The target was a bulb-type lectin domain-containing protein from Bacillales.

Target sequence: MKKFIASMGVLGLLMSFSATSSFAAAGEDHLDYGQSLQKGQHLVSQNGLYSLEMQYDGNLVLYGRGTHLWDTHTGGNTRVMGVMFSNRLFLPGDNGYSQWTSDNWNGESGNLLKLQDDGNLVIYVNSFTYYRVVWDTGTNLR

Starting minibinder sequence: MSKEEKLALVTILEIAVSIFFFILKKIISKLPKGKRKEDLQPYALWRENQARAGLQEIREKIEAEQ

The predicted pose of the binder on its target:
């Protein structure tokens, strides 16, 4: 626990530069493990019709052709810092606790988040021997 | 400080960030399975991303000096 507190001190120093990564995945159609979006950044499907917006209000929102399709219901949550993909999709909080986490099917970890041209937002596991969906928004009818 | 000296300092800081987060991630990996570990792993990745982005932006500003 003391080492976690020390890590917060280093993060505080580095955050004084007010810089955020804008290139981890902004404008792409996917997040790989360890990639993130800052507030005001987005993913865009290859066909350009769907976007996943990490909004300044803390809501993560999926739009299709300007129509709201899905969100995390985290609008107004001032703890949300952005969105991070690891084994799940996360909205990290400034207190070290996730403010929203994808409820992956059967608790399975993924390794790719994809915003598809059919409007579905999907977490896949892409392993040596197979390729499988472990979570989605179910918005592929839009 | 010279442009070269500033860039060397940024490199030193990038190395320090790498060492710090390597150690932090190792500590978190030893935590018992559960929600705390599940939240802290992506949180550490998020903080590392912020730190590296900050240093990269500083590097770019220094490289553009003249």
């Amino acid at each position: 626990m003391k080492k976690f507190i020390a890590s917060m001190g280093v993060l505080g120093l580095l955050m004084s530069f007010s810089a955020t990564s804008s290139f981890a995945a902004a404008g792409e159609d996917h997040l790989d493990y360890g990639q993130s979006l800052q507030k005001g950044q987005h993913l865009v499907s290859q066909n350009g019709l769907y976007s996943l917006e990490m909004q300044y209000d803390g809501n993560l929102v999926l739009y299709g052709r300007g129509t709201h399709l899905w969100d995390t219901h985290t609008g107004g949550n001032t703890r949300v810092m952005g969105v991070m993909f690891s084994n799940r999709l996360f909205l990290p909080g400034d207190n070290g606790y996730s403010q929203w986490t994808s409820d992956n099917w059967n608790g399975e970890s993924g390794n790719l988040l994809k915003l598809q041209d059919d409007g579905n937002l999907v977490i896949y596991v892409n392993s040596f021997t197979y390729y499988r969906v472990v979570w989605d928004t179910g918005t592929n009818l839009r | 400080m010279s442009k070269e000296e500033k860039l060397a300092l940024v490199t030193i800081l990038e190395i320090a960030v790498s060492i710090f987060f390597f150690i932090l991630k190792k500590i978190i990996s030893k935590l018992p399975k559960g929600k705390r570990k599940e939240d802290l792993q992506p949180y550490a990745l998020w903080r590392e991303n912020q730190a590296r982005a900050g240093l990269q932006e500083i590097r770019e500003k220094i490289e553009a000096e003249q």

All structures and changes in binding described here were predicted by computation, and none was measured.

## Variant 1: Leu40Ala and Leu45Met

Leu40Ala and Leu45Met, both in the binder's second helix, strengthened the modelled interaction. The variant became the template, the best design so far and the basis for further mutation. Position 40 only grazed target Gly96 with either residue. Met45 kept the leucine's contacts with target Tyr33 and Met84 and, in a shifted pose, also reached Ser86. Its longer, flexible side chain may have helped, although this variant alone could not apportion credit.

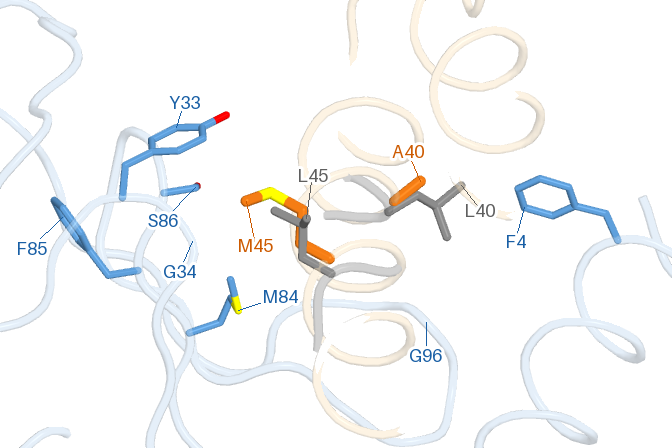
Leu45Met and Leu40Ala near target Tyr33, Met84, Ser86 and Gly96, with old side chains gray, new ones orange and target residues blue. Here and below, any dashes link polar atoms that lie close in one sampled model; the text goes by what most predictions agree on, which may be fewer bonds.

## Variant 2: Arg47Tyr

With Arg47Tyr, in the second helix, the modelled interaction became weaker. Tyrosine lay against target Met81 as arginine had, but the binder moved. Binder Tyr43 gained contact with target Pro92 and hydrogen bonds to the Gly93 and Tyr97 backbones, while binder Asp39 lost its hold on target Tyr97 and Ser98. The exchange appeared unfavorable, and the template was kept.

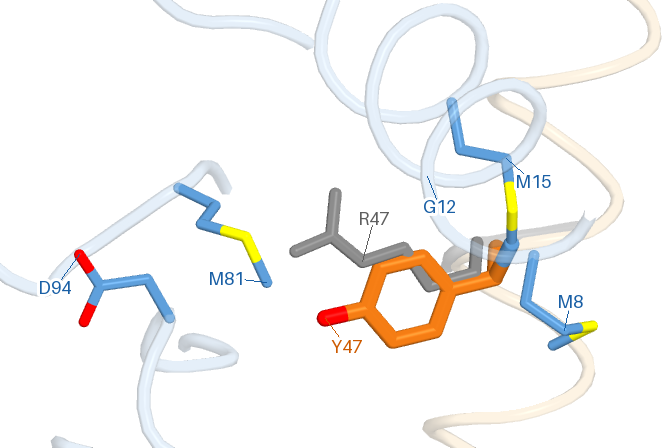
Arg47Tyr with target Met81 and Asp94.

## Variant 3: Tyr43Ile and Asn49Ser

Tyr43Ile with Asn49Ser left the modelled interaction much weaker. In the second helix, Tyr43 had rested against target Met8, Met81 and Gly96, whereas isoleucine met Pro92 and Gly96. Asn49 had hydrogen-bonded to target Ser36 and the Gly34 backbone, and the shorter serine lost these bonds. As the pose changed, binder Trp46 left target Leu37 and Gln38, and binder Arg47 left Met81. Either shortened side chain could have been responsible.

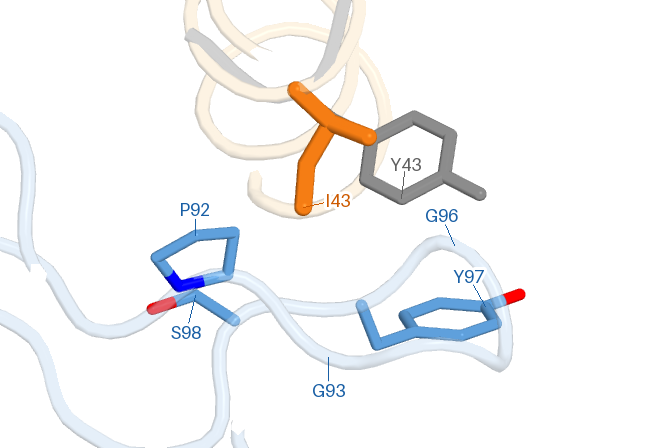
Tyr43Ile near target Pro92, Gly96 and Tyr97, with the old binder superimposed on the new pose.

## Variant 4: Met45Leu

Met45Leu weakened the modelled interaction. Leucine still touched target Tyr33 and Met84, but the Ser86 contact disappeared and the binder shifted. Because Ala40 stayed in place, this reversal isolated position 45 and suggested that methionine's reach had contributed to the earlier gain.

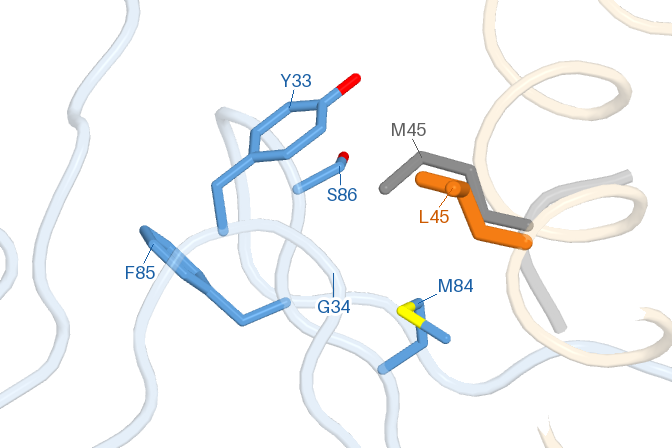
Met45Leu with target Tyr33, Met84 and Ser86.

## Variant 5: Leu24Asp

A far weaker modelled interaction followed Leu24Asp, in the first helix. Leucine had lain against target Met8, and with aspartate the binder could not be placed reliably. A charge may have suited this nonpolar contact poorly or disturbed the binder's own helices.

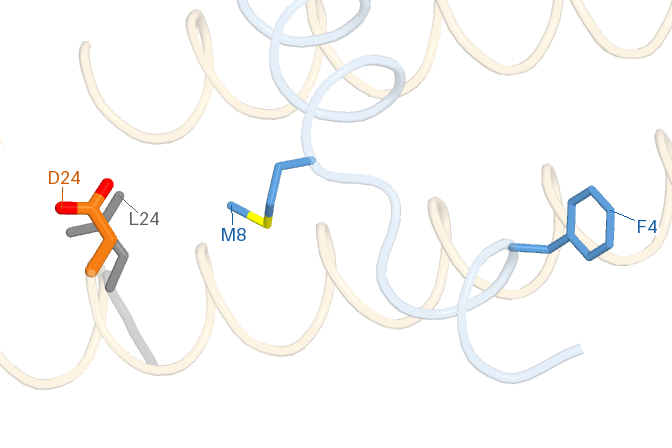
Leu24Asp with target Phe4 and Met8.

## Variant 6: Ala40Met

Ala40Met made the modelled interaction stronger and was carried into the template. Alanine had merely brushed target Gly96, while methionine extended to target Met1. The added nonpolar contact was a plausible cause.

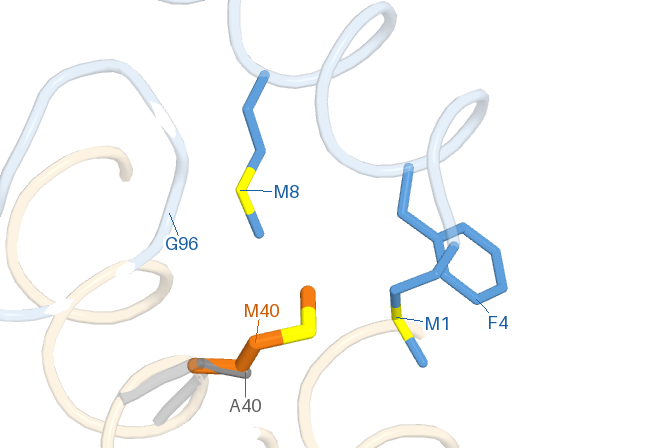
Ala40Met with target Met1, Phe4, Met8 and Gly96.

## Variant 7: Glu14Leu and Glu57His

The modelled interaction grew stronger with Glu14Leu and Glu57His, and both entered the template. Position 14, in the first helix, had no consistent target contact before or after. In the second helix, Glu57 had touched target Ser18 and hydrogen-bonded to its backbone, whereas histidine found no lasting partner. Binder Tyr43 gained contact with target Asp94, but the contacts did not clearly explain the improvement.

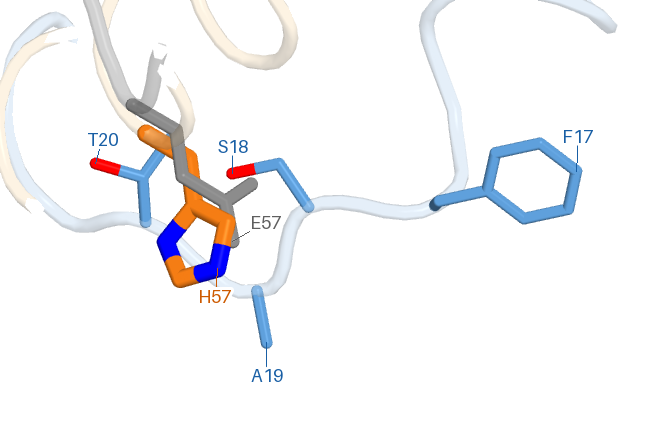
Glu57His with target Phe17, Ser18, Ala19 and Thr20.

## Variant 8: Pro42Asp and Arg47Tyr

Combining Pro42Asp with Arg47Tyr greatly weakened the modelled interaction. Pro42, in the second helix, had sat against target Met84 and Phe90. Aspartate kept Phe90, lost Met84, and formed a hydrogen bond with Ser86 and a salt bridge with Arg88. Tyr47 only skimmed target Met81, and binder Tyr43 again gained backbone hydrogen bonds while Asp39 lost its contacts. The new polar interactions did not rescue the pair, though the effect of Asp42 alone remained unknown.

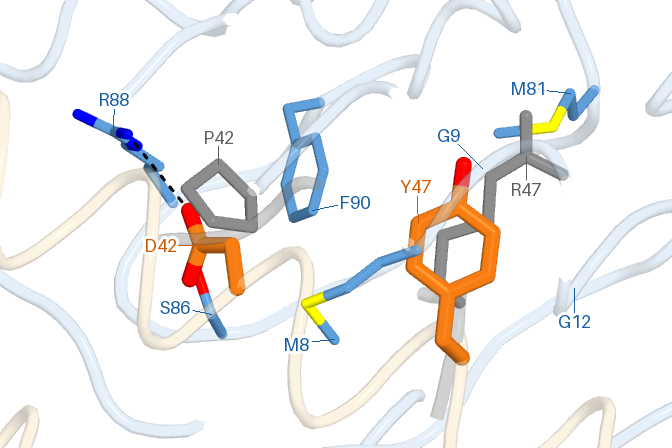
Pro42Asp and Arg47Tyr with target Met81, Ser86, Arg88 and Phe90.

## Variant 9: Asp39Glu and Gln56Arg

Asp39Glu and Gln56Arg, both in the second helix, produced a much weaker modelled interaction. Asp39 had contacted target Tyr97 and Ser98, hydrogen-bonding to the latter's backbone, and Gln56 had leaned on target Phe23. No dependable arrangement of the complex emerged. Glutamate may have been too long for that hydrogen bond, but the arginine could also have been at fault.

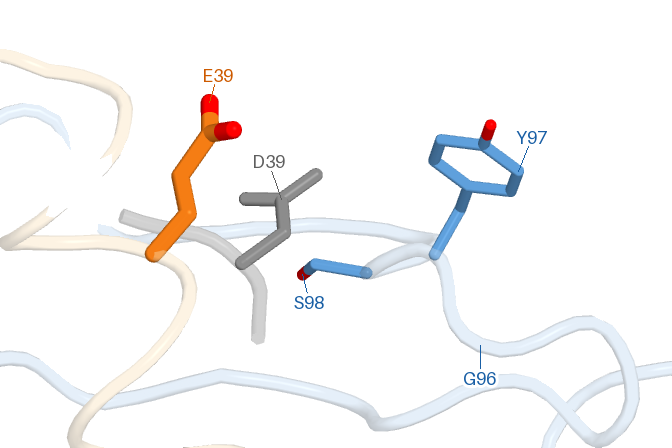
Asp39Glu with target Gly96, Tyr97 and Ser98.

## Variant 10: Arg47Tyr

Made alone on the updated template, Arg47Tyr weakened the modelled interaction sharply. Tyrosine retained little of arginine's contact with target Met81. The binder shifted, once more trading the contacts of its Asp39 for new ones at Tyr43. A rigid ring seemed less able than flexible arginine to fit here without displacing the helix.

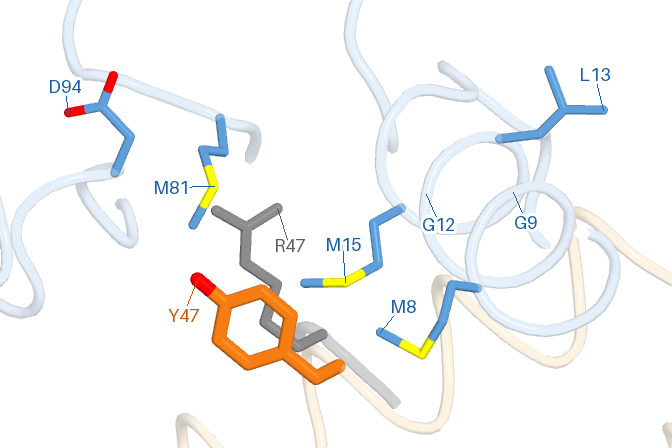
Arg47Tyr with target Met8, Met81 and Asp94.

## Variant 11: Asp39Leu

Under Asp39Leu the modelled interaction became far weaker, and the binder's position was left uncertain. Leucine is similar in shape to aspartate, but its side chain cannot hydrogen-bond to the backbone of target Ser98. This single mutation suggested that the polar group mattered.

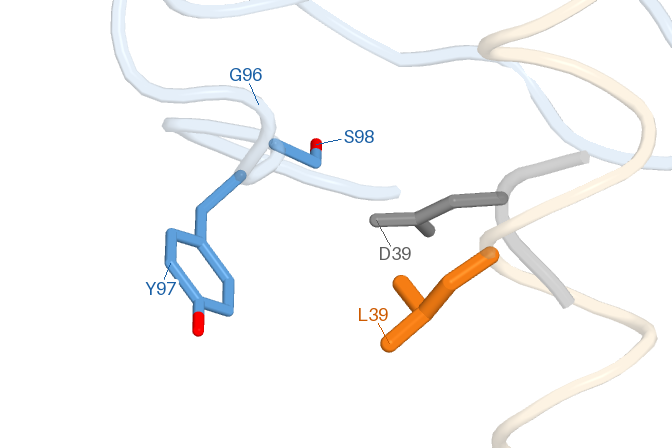
Asp39Leu with target Gly96, Tyr97 and Ser98.

## Variant 12: Met45Leu and Arg47Tyr

Met45Leu together with Arg47Tyr gave a far weaker modelled interaction. In the altered pose, Leu45 kept target Tyr33 and Met84 but touched Gly34 in place of Ser86. Tyr47 left target Met81 for Ile5, Met8 and Gly9. Binder Tyr43 made its alternative contacts and Asp39 again came away, so the tyrosine's new partners apparently offered too little compensation.

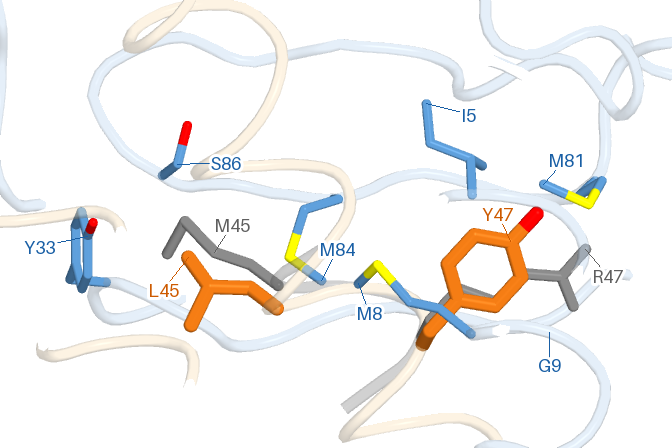
Met45Leu and Arg47Tyr with target Ile5, Met8, Tyr33, Met81, Met84 and Ser86.

## Variant 13: Arg47Tyr and His57Glu

Pairing Arg47Tyr with His57Glu also made the modelled interaction much weaker. Neither residue at position 57 engaged the target consistently. Tyr47 had only marginal contact with target Met81, and the same shift favored binder Tyr43 at the expense of Asp39. The result resembled Arg47Tyr alone and revealed little about position 57.

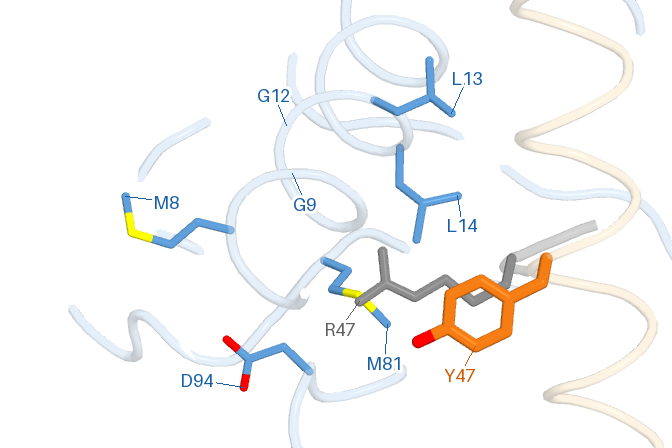
Arg47Tyr with target Met8, Gly12, Met81 and Asp94.

## Variant 14: Met45Leu

On this template, Met45Leu alone caused a large weakening of the modelled interaction. Leucine again held target Tyr33 and Met84 without reaching Ser86. Binder Trp46 gained contacts with target Ser36 and Gln38, but these evidently did not make up for the loss of methionine.

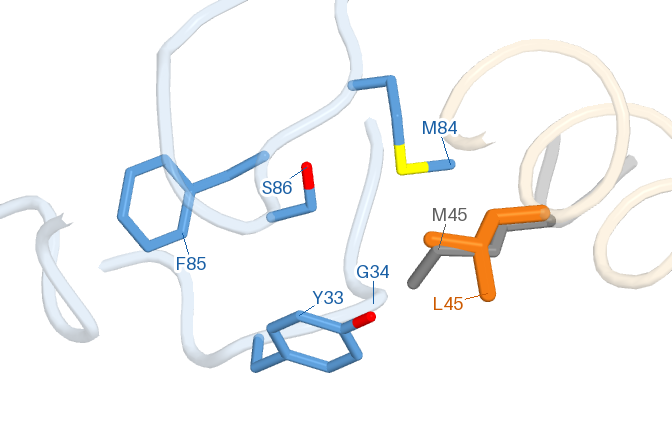
Met45Leu with target Tyr33, Gly34, Met84 and Ser86.

## Variant 15: Leu24Tyr

The modelled interaction was far weaker with Leu24Tyr, and no trustworthy placement of the binder was found. Leu24 had no persistent target contact in this template, so lost contacts could not explain the result. Since both aspartate and tyrosine fared badly, leucine may have supported the binder's own structure.

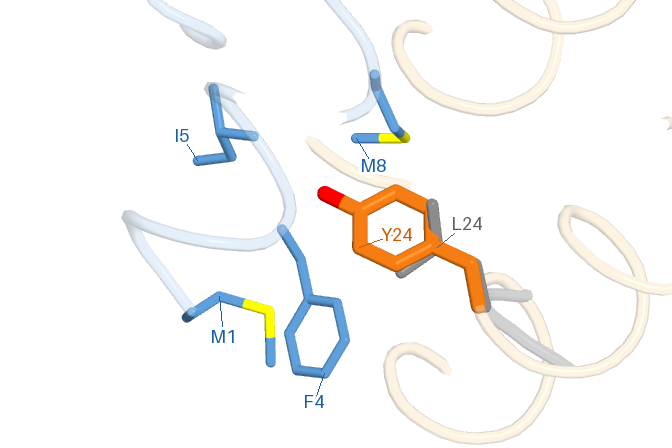
Leu24Tyr near target Met1, Phe4, Ile5 and Met8, with the variant superimposed on the earlier design's pose.

## Variant 16: Arg52Lys and Gln56Asn

Arg52Lys and Gln56Asn left the modelled interaction essentially unchanged, and the template was retained. Both original residues, in the second helix, had lain against target Phe23. Lysine had no regular partner, and asparagine only brushed target Ser21, suggesting that the Phe23 contacts contributed little.

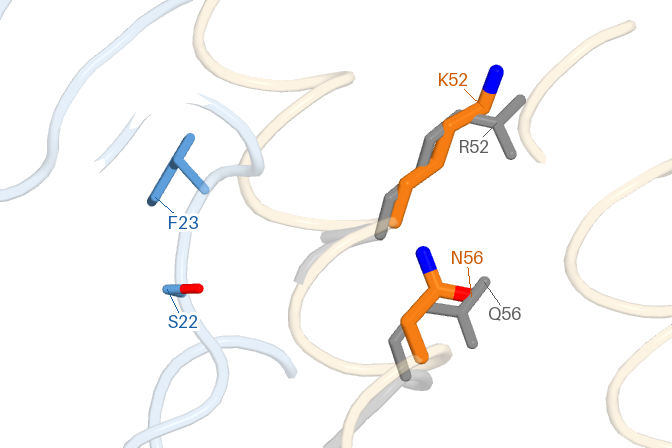
Gln56Asn and Arg52Lys with target Ser22 and Phe23.

## The best design and the target's preferences

The best design was variant 7, which differed from the start by Glu14Leu, Leu40Met, Leu45Met and Glu57His. Its modelled interaction was far stronger than the starting design's, and its interface was predicted with confidence.

Final sequence: MSKEEKLALVTILLIAVSIFFFILKKIISKLPKGKRKEDMQPYAMWRENQARAGLQHIREKIEAEQ

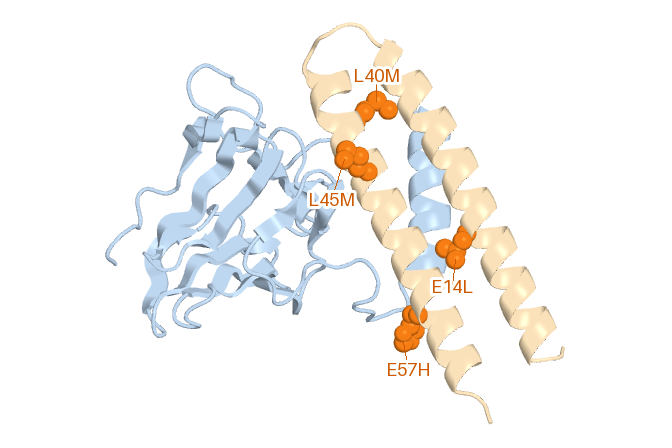
The final complex, with the target pale blue, the binder pale orange and side chains that differ from the start shown as orange spheres.

The predictions favored an interface carried by the binder's second helix, with nonpolar side chains covering the target around Met81, Met84, Phe90 and Pro92. Binder Pro42, Tyr43 and Trp46 supplied this cover, and Trp46 also hydrogen-bonded to the target Val83 backbone. Polar anchors flanked it: binder Asp39 at target Ser98, Asn49 at Gly34 and Ser36, and Glu38 in a salt bridge with Arg88. Trp46 and Glu38 were never mutated, and Pro42, Tyr43 and Asn49 were changed only in pairs with other mutations, so their individual importance remained an inference.

The clearest predicted preferences were for a short hydrogen-bonding aspartate at binder position 39, a long, flexible methionine at 45, and arginine at 47 beside target Met81. Methionine was favored over alanine at 40, although its target contact did not persist in the final model. Leu14 and His57 were supported only as a pair, and positions 52 and 56 tolerated conservative changes. The predictions argued against leucine at 39 or 45, aspartate or tyrosine at 24, shortening 43 and 49 together, and tyrosine at 47, which consistently cost Asp39 its anchor.